# Designing a nanobody against a bacterial spermidine synthase

The target is a bacterial spermidine synthase, or possibly one domain of it.

Target sequence: MYMKAKMYNYKGWVDIIDSQKLKTDVENMLLKSKFNILNFCEYTFAPYGYTAVWILAESHCAIHTFPEENKTYIELTSCVKNKYEKFKDLIAEYRL

The site centers on a loop running into a helix, beside a strand and neighboring loops. The binder is a nanobody, with binding loops CDR1, CDR2 and CDR3.

Starting design: EVQLVESGGGLVQAGGSLRLSCVASGITVEKNQLAWYRQPPGNERDWVATILRGKALYADSVKGRFTVSRDNAKNTLYLQMNSLEPEDTATYYCWDDRNQIWGQGTLVTVSS

Computed backbone of the complex, before any changes:
Amino acid sequence: MYMKAKMYNYKGWVDIIDSQKLKTDVENMLLKSKFNILNFCEYTFAPYGYTAVWILAESHCAIHTFPEENKTYIELTSCVKNKYEKFKDLIAEYRL
Amino acid sequence: EVQLVESGGGLVQAGGSLRLSCVASGITVEKNQLAWYRQPPGNERDWVATILRGKALYADSVKGRFTVSRDNAKNTLYLQMNSLEPEDTATYYCWDDRNQIWGQGTLVTVSS
């Protein structure tokens, strides 16, 4: 008998659009949640927008900024419940 | 064209105060999330402070000592720096993420 793959999914919005601050703060939240970051990629779009993705041993985290609407989309997937729950707690304080 | 111009830096003794200014053109400080960053000698640029929807946010290292504010009529972002420490020595930059524009920076040197 084998267990099915189980994923925990966070998605939400914050009103910070500063890409330099978001990159640092989201990475710190991932580290405080004990995620193992394996890779990182980012892209700045014209005329607006920033996307970053962290590849985690436990799956991924991504952000997408929408400066024209003063908001940023954040998502995280994790196969590890307690790391997901810790991230949720940290991001709740970040949302203002 | 978007332009950010910082001023107000200089040499100050530890415990002293300085007020930095960032004058914006081509955008408004009211409608953009402008931020203060600083780059200590030989280090990366670090976030210092932002005004977000009328709320001031600060890096832990400057809370209680620095105050960010803006004057919409003058289109200017300010950073009041009190109780300065040698570790605050850095070039201070204004940043507009929307347009990906840095100002030229203003040097603050805090001597012991």
């Amino acid at each position: 008998m084998y267990m099915k793959a189980k994923m925990y999914n966070y998605k939400g919005w914050v009103d910070i659009i500063d890409s330099q601050k978001l990159k640092t703060d989201v990475e710190n939240m991932l580290l405080k949640s004990k995620f193992n970051i394996l890779n990182f990629c980012e892209y700045t779009f014209a005329p607006y927008g920033y996307t970053a993705v962290w590849i985690l041993a436990e799956s991924h985290c991504a952000i997408h900024t929408f400066p024209e609407e003063n908001k940023t989309y954040i998502e995280l997937t994790s196969c590890v419940k307690n790391k997901y729950e810790k991230f949720k707690d940290l991001i709740a304080e970040y949302r203002l | 064209e978007v332009q950010l111009v910082e001023s107000g830096g200089g040499l100050v003794q530890a415990g002293g105060s300085l007020r930095l200014s960032c004058v914006a053109s081509g955008i408004t400080v009211e409608k953009n999330q402008l931020a203060w960053y600083r780059q200590p000698p030989g280090n990366e640029r670090d976030w210092v402070a932002t005004i977000l929807r009328g709320k001031a946010l600060y890096a832990d290292s400057v809370k209680g000592r620095f105050t960010v504010s803006r004057d919409n009529a003058k289109n200017t972002l300010y950073l009041q720096m009190n109780s300065l420490e040698p570790e605050d020595t850095a070039t201070y930059y204004c940043w507009d993420d929307r347009n990906q524009i840095w100002g030229q920076g203003t040097l603050v040197t805090v001597s012991s």

Residues are numbered sequentially along each chain, without an antibody numbering scheme. Every structure and every effect on binding here is computed rather than measured. Each round makes one mutation in the running best, initially the starting design.

## CDR3 and the target's helix

Q: Binder Trp95, in CDR3, hydrogen-bonds to target Asp18 and rests against target Gln20. What does Trp95 to Leu do?

A: It is predicted to weaken binding, and no reliable pose emerges. Leucine probably cannot replace the broad indole ring.

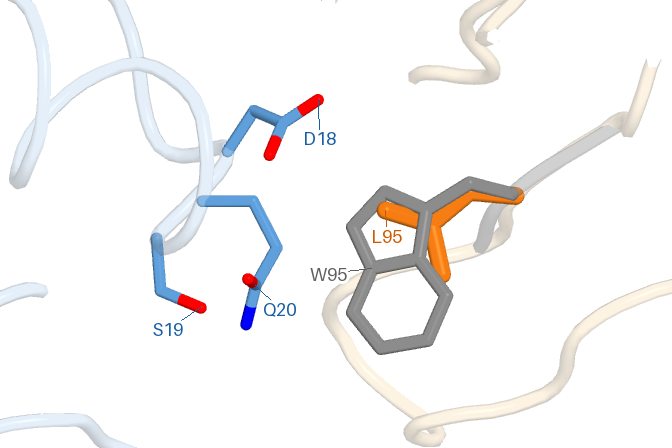
Trp95 to Leu near target Asp18 and Gln20, with the old side chain gray, the new one orange and target residues blue. In every panel, a dashed line is a polar contact in that particular model; the text counts only contacts that most of the models share.

Q: Binder Asp97, also in CDR3, hydrogen-bonds to target Ser19, including its backbone, but lies against the like-charged target Asp18. What about Asp97 to Asn?

A: The mutation is computed to be unfavorable, leaving the pose uncertain. Accepting hydrogen bonds from Ser19 may matter more than relieving repulsion.

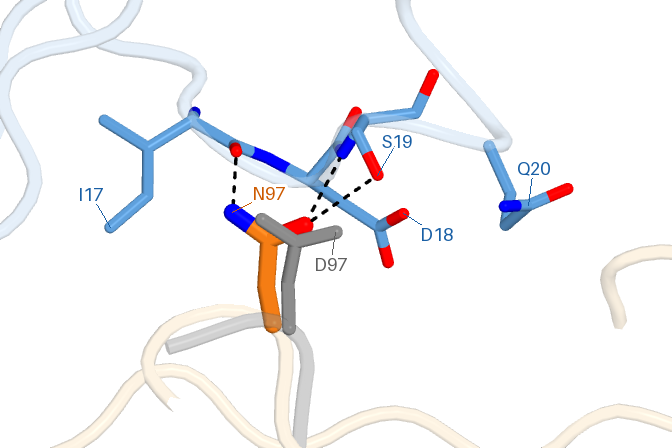
Asp97 to Asn near target Asp18 and Ser19.

Q: How does Asp97 to Pro fare at that same contact with target Ser19?

A: This variant is predicted to bind more weakly and has no dependable pose. Proline lacks the carboxylate and may also distort the loop.

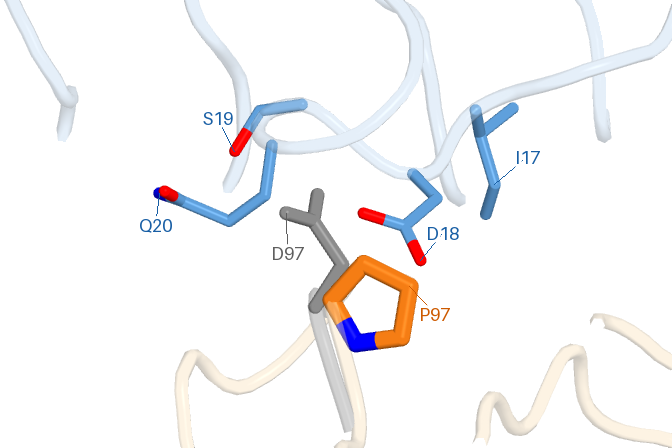
Asp97 to Pro near target Asp18 and Ser19.

Q: Binder Gln100, further along CDR3, touches target Thr44. What follows from Gln100 to Arg?

A: It is predicted to strengthen binding greatly and joins the running best. Arginine keeps the Thr44 contact, forms a salt bridge with target Glu42 and hydrogen-bonds to target Ser19 and Gln20. These links probably outweigh repulsion from nearby target Lys23.

The pose also shifts. In the binder, Thr50 now meets target Ile17, Leu52 leaves target Asp15 and Ile16, and Trp95 loses its hydrogen bond to target Asp18.

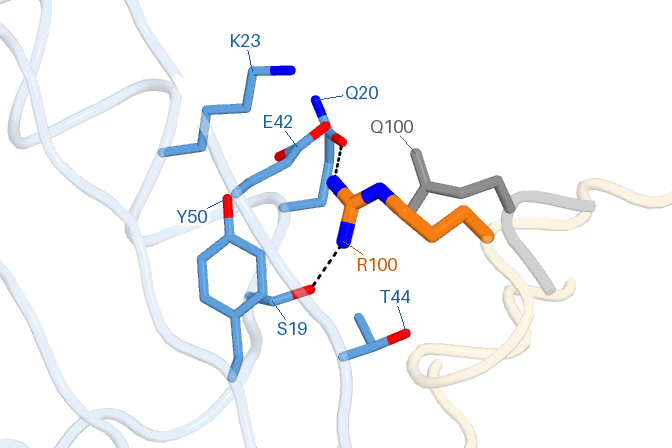
Gln100 to Arg near target Ser19, Gln20, Lys23, Glu42 and Thr44.

## Around target Ile17 to Gln20

Q: Binder Thr50, in CDR2, sits against target Ile17 and hydrogen-bonds to target Asp18. What happens with Thr50 to Trp?

A: Binding is predicted to weaken sharply, with no trustworthy pose. The large ring probably does not fit here.

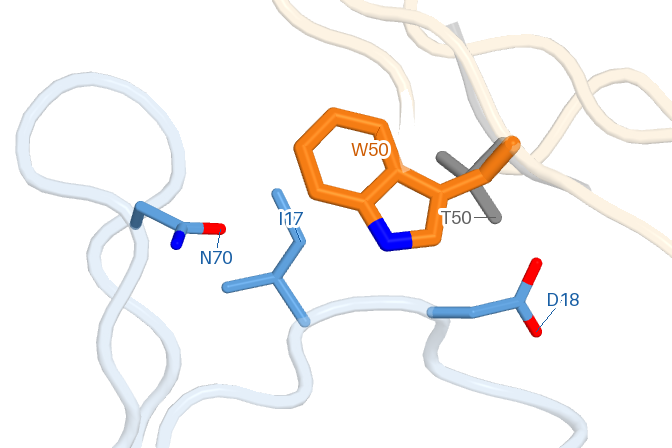
Thr50 to Trp near target Ile17, Asp18 and Asn70.

Q: Binder Asp97 still hydrogen-bonds to target Ser19, close to target Asp18. What is the effect of Asp97 to Leu?

A: It is computed to be highly unfavorable, and the pose is unresolved. Taken with asparagine and proline, this suggests that the carboxylate itself matters.

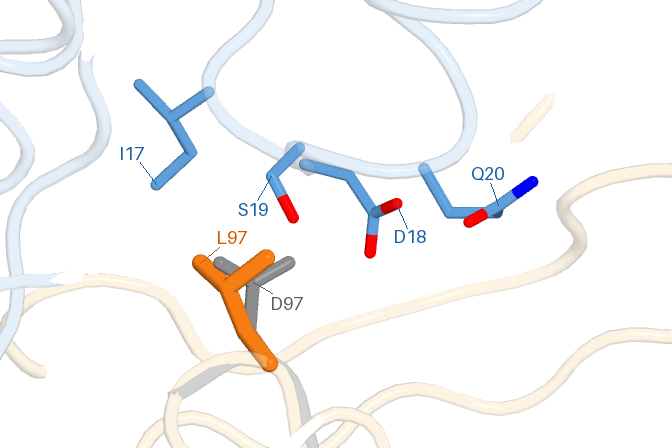
Asp97 to Leu near target Asp18 and Ser19.

Q: Binder Trp95 now touches only target Gln20. How does Trp95 to Tyr compare?

A: The variant is predicted to bind much more weakly. Tyrosine adds a hydrogen bond to Gln20, but binder Tyr37 loses target Asp18, and binder Leu57 loses target Leu96. As with leucine, tryptophan's shape seems hard to replace.

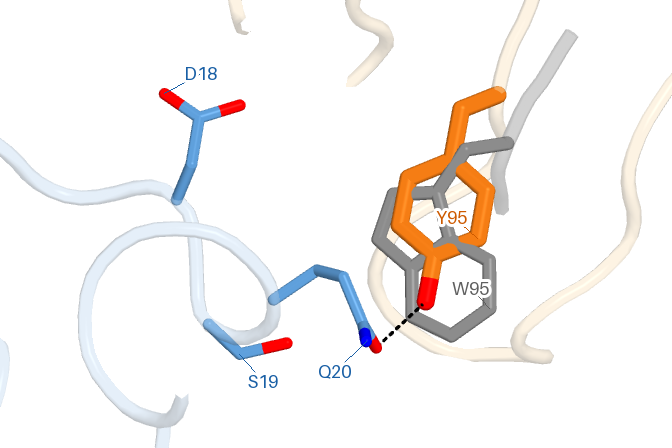
Trp95 to Tyr near target Asp18, Ser19 and Gln20.

## The target's strand and neighboring loops

Q: Binder Arg98, in CDR3, hydrogen-bonds through its backbone to target Thr44 and touches target Ala46. What does Arg98 to Asn bring?

A: It is predicted to weaken binding. Asparagine bonds to the backbone of target Pro47 instead, and binder Arg100 loses contact with Thr44. CDR3 may be less well anchored to the strand.

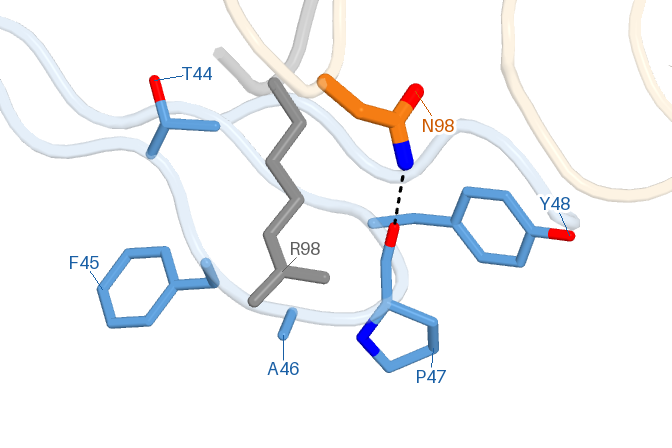
Arg98 to Asn near target Thr44, Ala46 and Pro47.

Q: Binder Leu52, in CDR2, lies against target Tyr48 and Pro67. What comes of Leu52 to Trp?

A: The change is computed to be strongly unfavorable. Tryptophan keeps both contacts, reaches target Ile17 and bonds to the Pro67 backbone. However, binder Thr50 leaves Ile17, and binder Arg98 and Arg100 lose target Thr44, so the added bulk probably disturbs the wider fit.

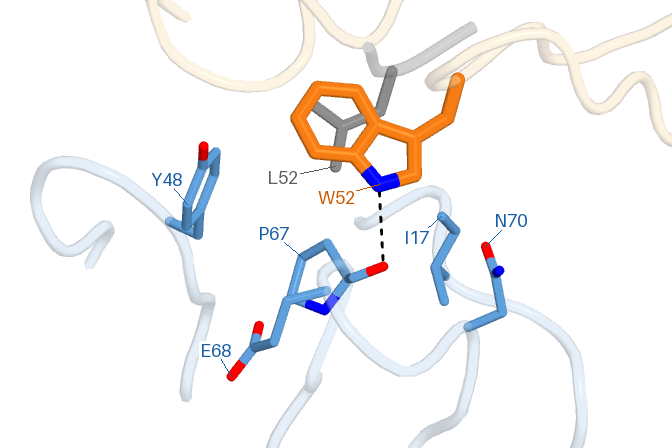
Leu52 to Trp near target Ile17, Tyr48 and Pro67.

Q: Returning to binder Arg98, beside target Thr44 and Ala46, what about Arg98 to Phe?

A: Weaker binding is predicted. The ring lies along target Thr44, Phe45 and Ala46, but the backbone hydrogen bond disappears and binder Leu57 loses target Ile17 and Leu96. The added packing apparently does not compensate.

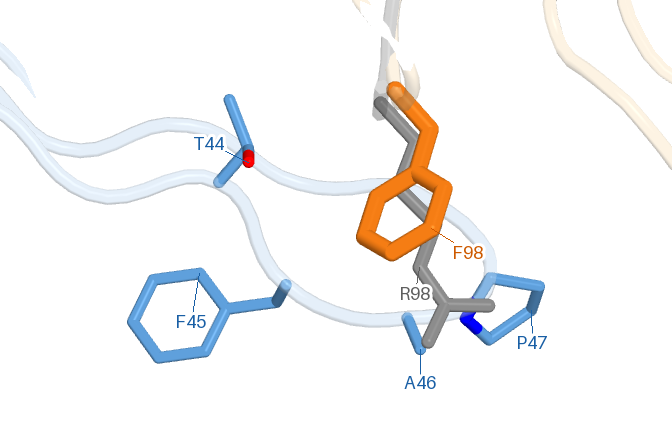
Arg98 to Phe near target Thr44, Phe45 and Ala46.

## CDR1 and the surrounding surface

Q: Binder Ala35, in CDR1, only grazes target Asp18. What does Ala35 to Ile do?

A: It is predicted to weaken binding greatly, and no convincing pose remains. A branched, nonpolar side chain may crowd the charged Asp18.

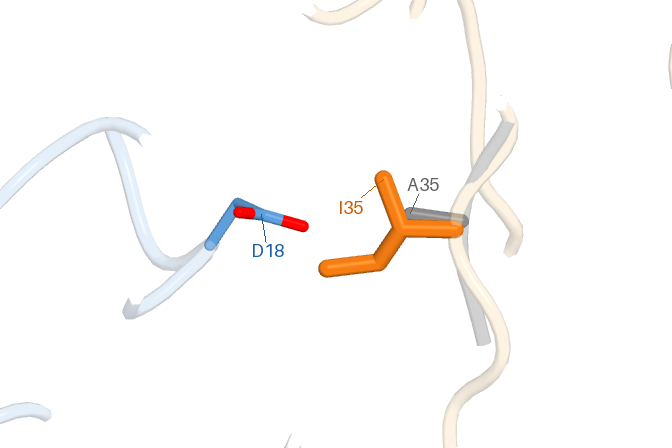
Ala35 to Ile near target Asp18.

Q: Binder Gln33, also in CDR1, rests on target Ile17 and hydrogen-bonds to its backbone. How does Gln33 to Leu fare?

A: This mutation is computed to be unfavorable. Leucine touches target Ile17 and Pro67, but the missing hydrogen bond is a likely cost. Binder Arg98 and Arg100 also lose target Thr44.

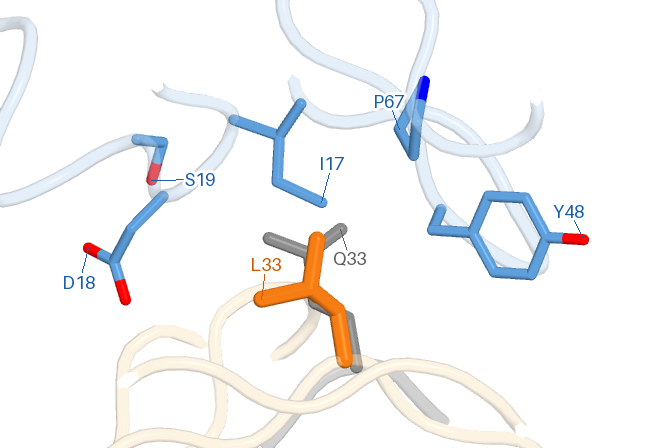
Gln33 to Leu near target Ile17 and Pro67.

Q: Binder Thr50 contacts both target Ile17 and Asp18. What follows from Thr50 to Ala?

A: The variant is predicted to bind far more weakly, without a reliable pose. Being small seems insufficient, probably because threonine's hydroxyl and methyl suit these two neighbors.

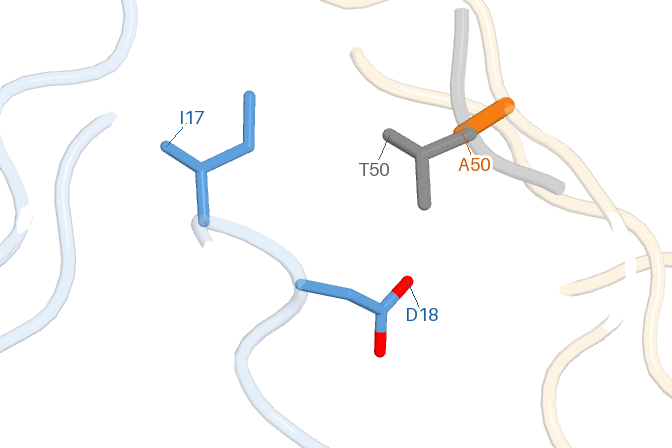
Thr50 to Ala near target Ile17 and Asp18.

Q: Binder Asn32, in CDR1, just brushes target Pro47. What happens with Asn32 to Leu?

A: A large weakening of binding is predicted. Leucine finds no lasting target contact, while binder Arg53 loses a hydrogen bond to target Tyr48 and binder Arg98 loses target Thr44 and Ala46. Asparagine may act indirectly, by shaping its loop.

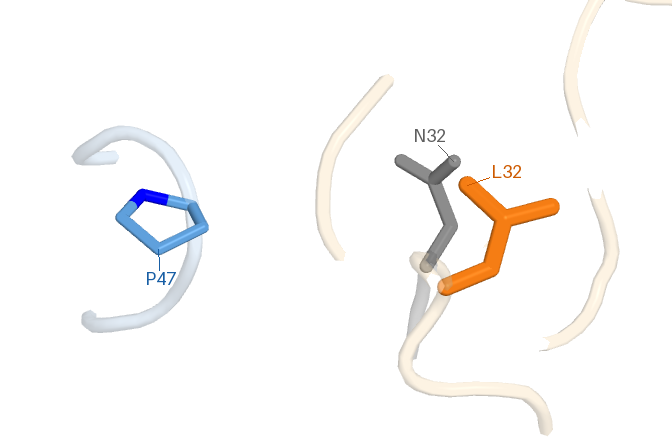
Asn32 to Leu near target Pro47.

Q: With binder Arg98 still against target Thr44 and Ala46, what is the effect of Arg98 to Ile?

A: It is predicted to weaken binding. The pose shifts, placing isoleucine against target Ile17, Tyr48 and Pro67, while binder Trp47 loses target Asp18 and Leu96. Like asparagine and phenylalanine, isoleucine gives up the backbone bond to Thr44, which arginine may help to position.

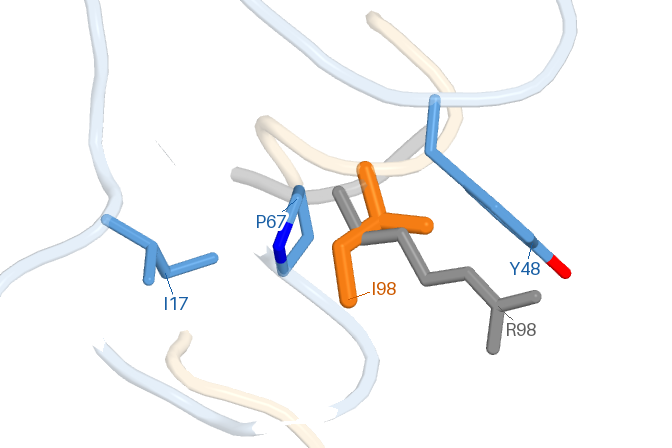
Arg98 to Ile near target Ile17, Tyr48 and Pro67.

## Along the target's Asp15 to Asp18 loop

Q: Binder Thr50 hydrogen-bonds to the acidic target Asp18, next to target Ile17. What about Thr50 to Lys?

A: It is computed to be very unfavorable, and the pose is uncertain. Despite its complementary charge, lysine is probably too long for a spot that seems to want a compact hydroxyl side chain.

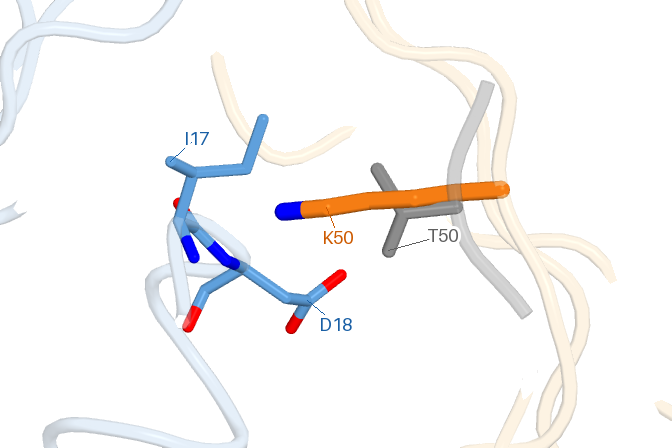
Thr50 to Lys near target Ile17 and Asp18.

Q: Binder Gln33 bonds to the backbone of target Ile17. How does Gln33 to Arg compare?

A: This design is predicted to bind much more weakly, with no dependable pose. Glutamine's amide can both donate and accept hydrogen bonds, which may explain why neither arginine nor leucine replaces it.

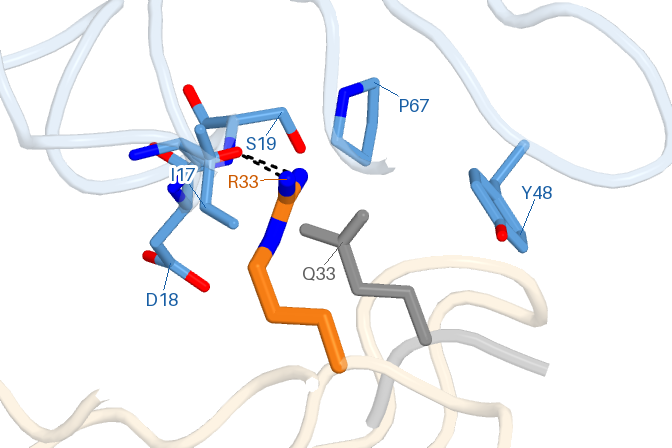
Gln33 to Arg near target Ile17, Asp18 and Pro67.

Q: Binder Leu57, in CDR2, lies against target Ile17, Asn70 and Leu96. What comes of Leu57 to Gln?

A: It is predicted to strengthen binding greatly and is carried forward. Glutamine keeps the Leu96 contact and hydrogen-bonds to the backbone of target Asp15 and Ile17, while binder Thr50 gains packing against target Asp18. The amide probably satisfies exposed backbone groups that leucine could not.

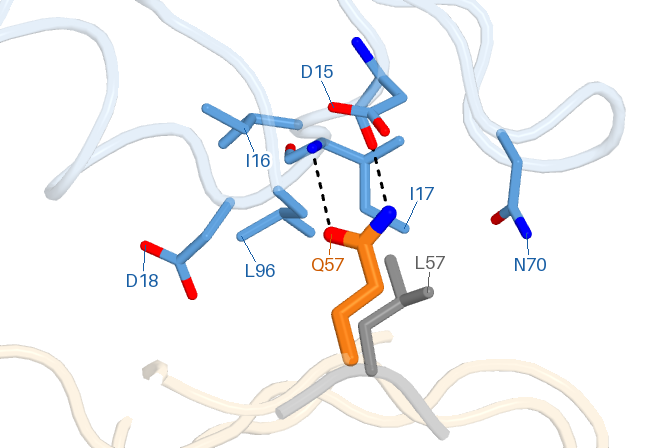
Leu57 to Gln near target Asp15, Ile17, Asn70 and Leu96.

## What this target wants

The best design combines Gln100 to Arg with Leu57 to Gln. It has a confidently modelled interface and is predicted to bind far more tightly than the starting design.

Final design: EVQLVESGGGLVQAGGSLRLSCVASGITVEKNQLAWYRQPPGNERDWVATILRGKAQYADSVKGRFTVSRDNAKNTLYLQMNSLEPEDTATYYCWDDRNRIWGQGTLVTVSS

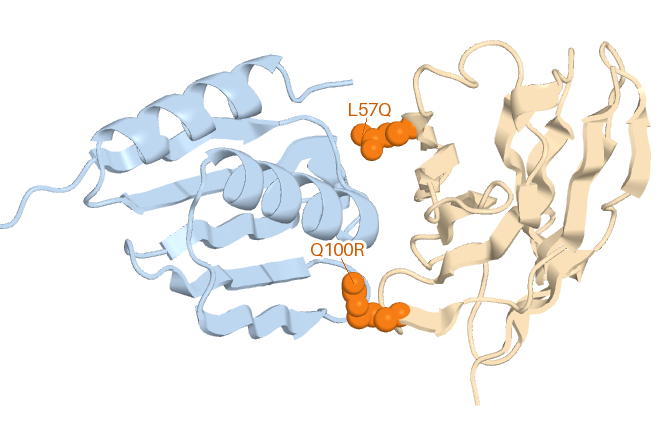
The whole final complex, with the target pale blue, the binder pale orange and the mutated side chains as orange spheres.

The predictions favor well-placed polar partners along target Asp15 to Gln20. Binder Gln33 and Gln57 offer amides to the loop's backbone, Thr50 offers a compact hydroxyl to target Asp18, and Asp97 offers a carboxylate to target Ser19. At binder position 100, a long, positive side chain links that region to target Glu42.

Around this core, the predictions favor keeping binder Trp95 on target Gln20, Leu52 on target Tyr48 and Pro67, and Arg98 by target Thr44, along with Asn32 and a small Ala35. The binder's framework Tyr37 and Trp47 contact target Asp18 and Lys21, and its Arg53 pairs with target Glu68, though these positions are untested.

The predictions argue against adding bulk at binder positions 35, 50 and 52, swapping polar side chains for hydrophobic ones, and removing the charge of binder Asp97 merely because another acid lies nearby.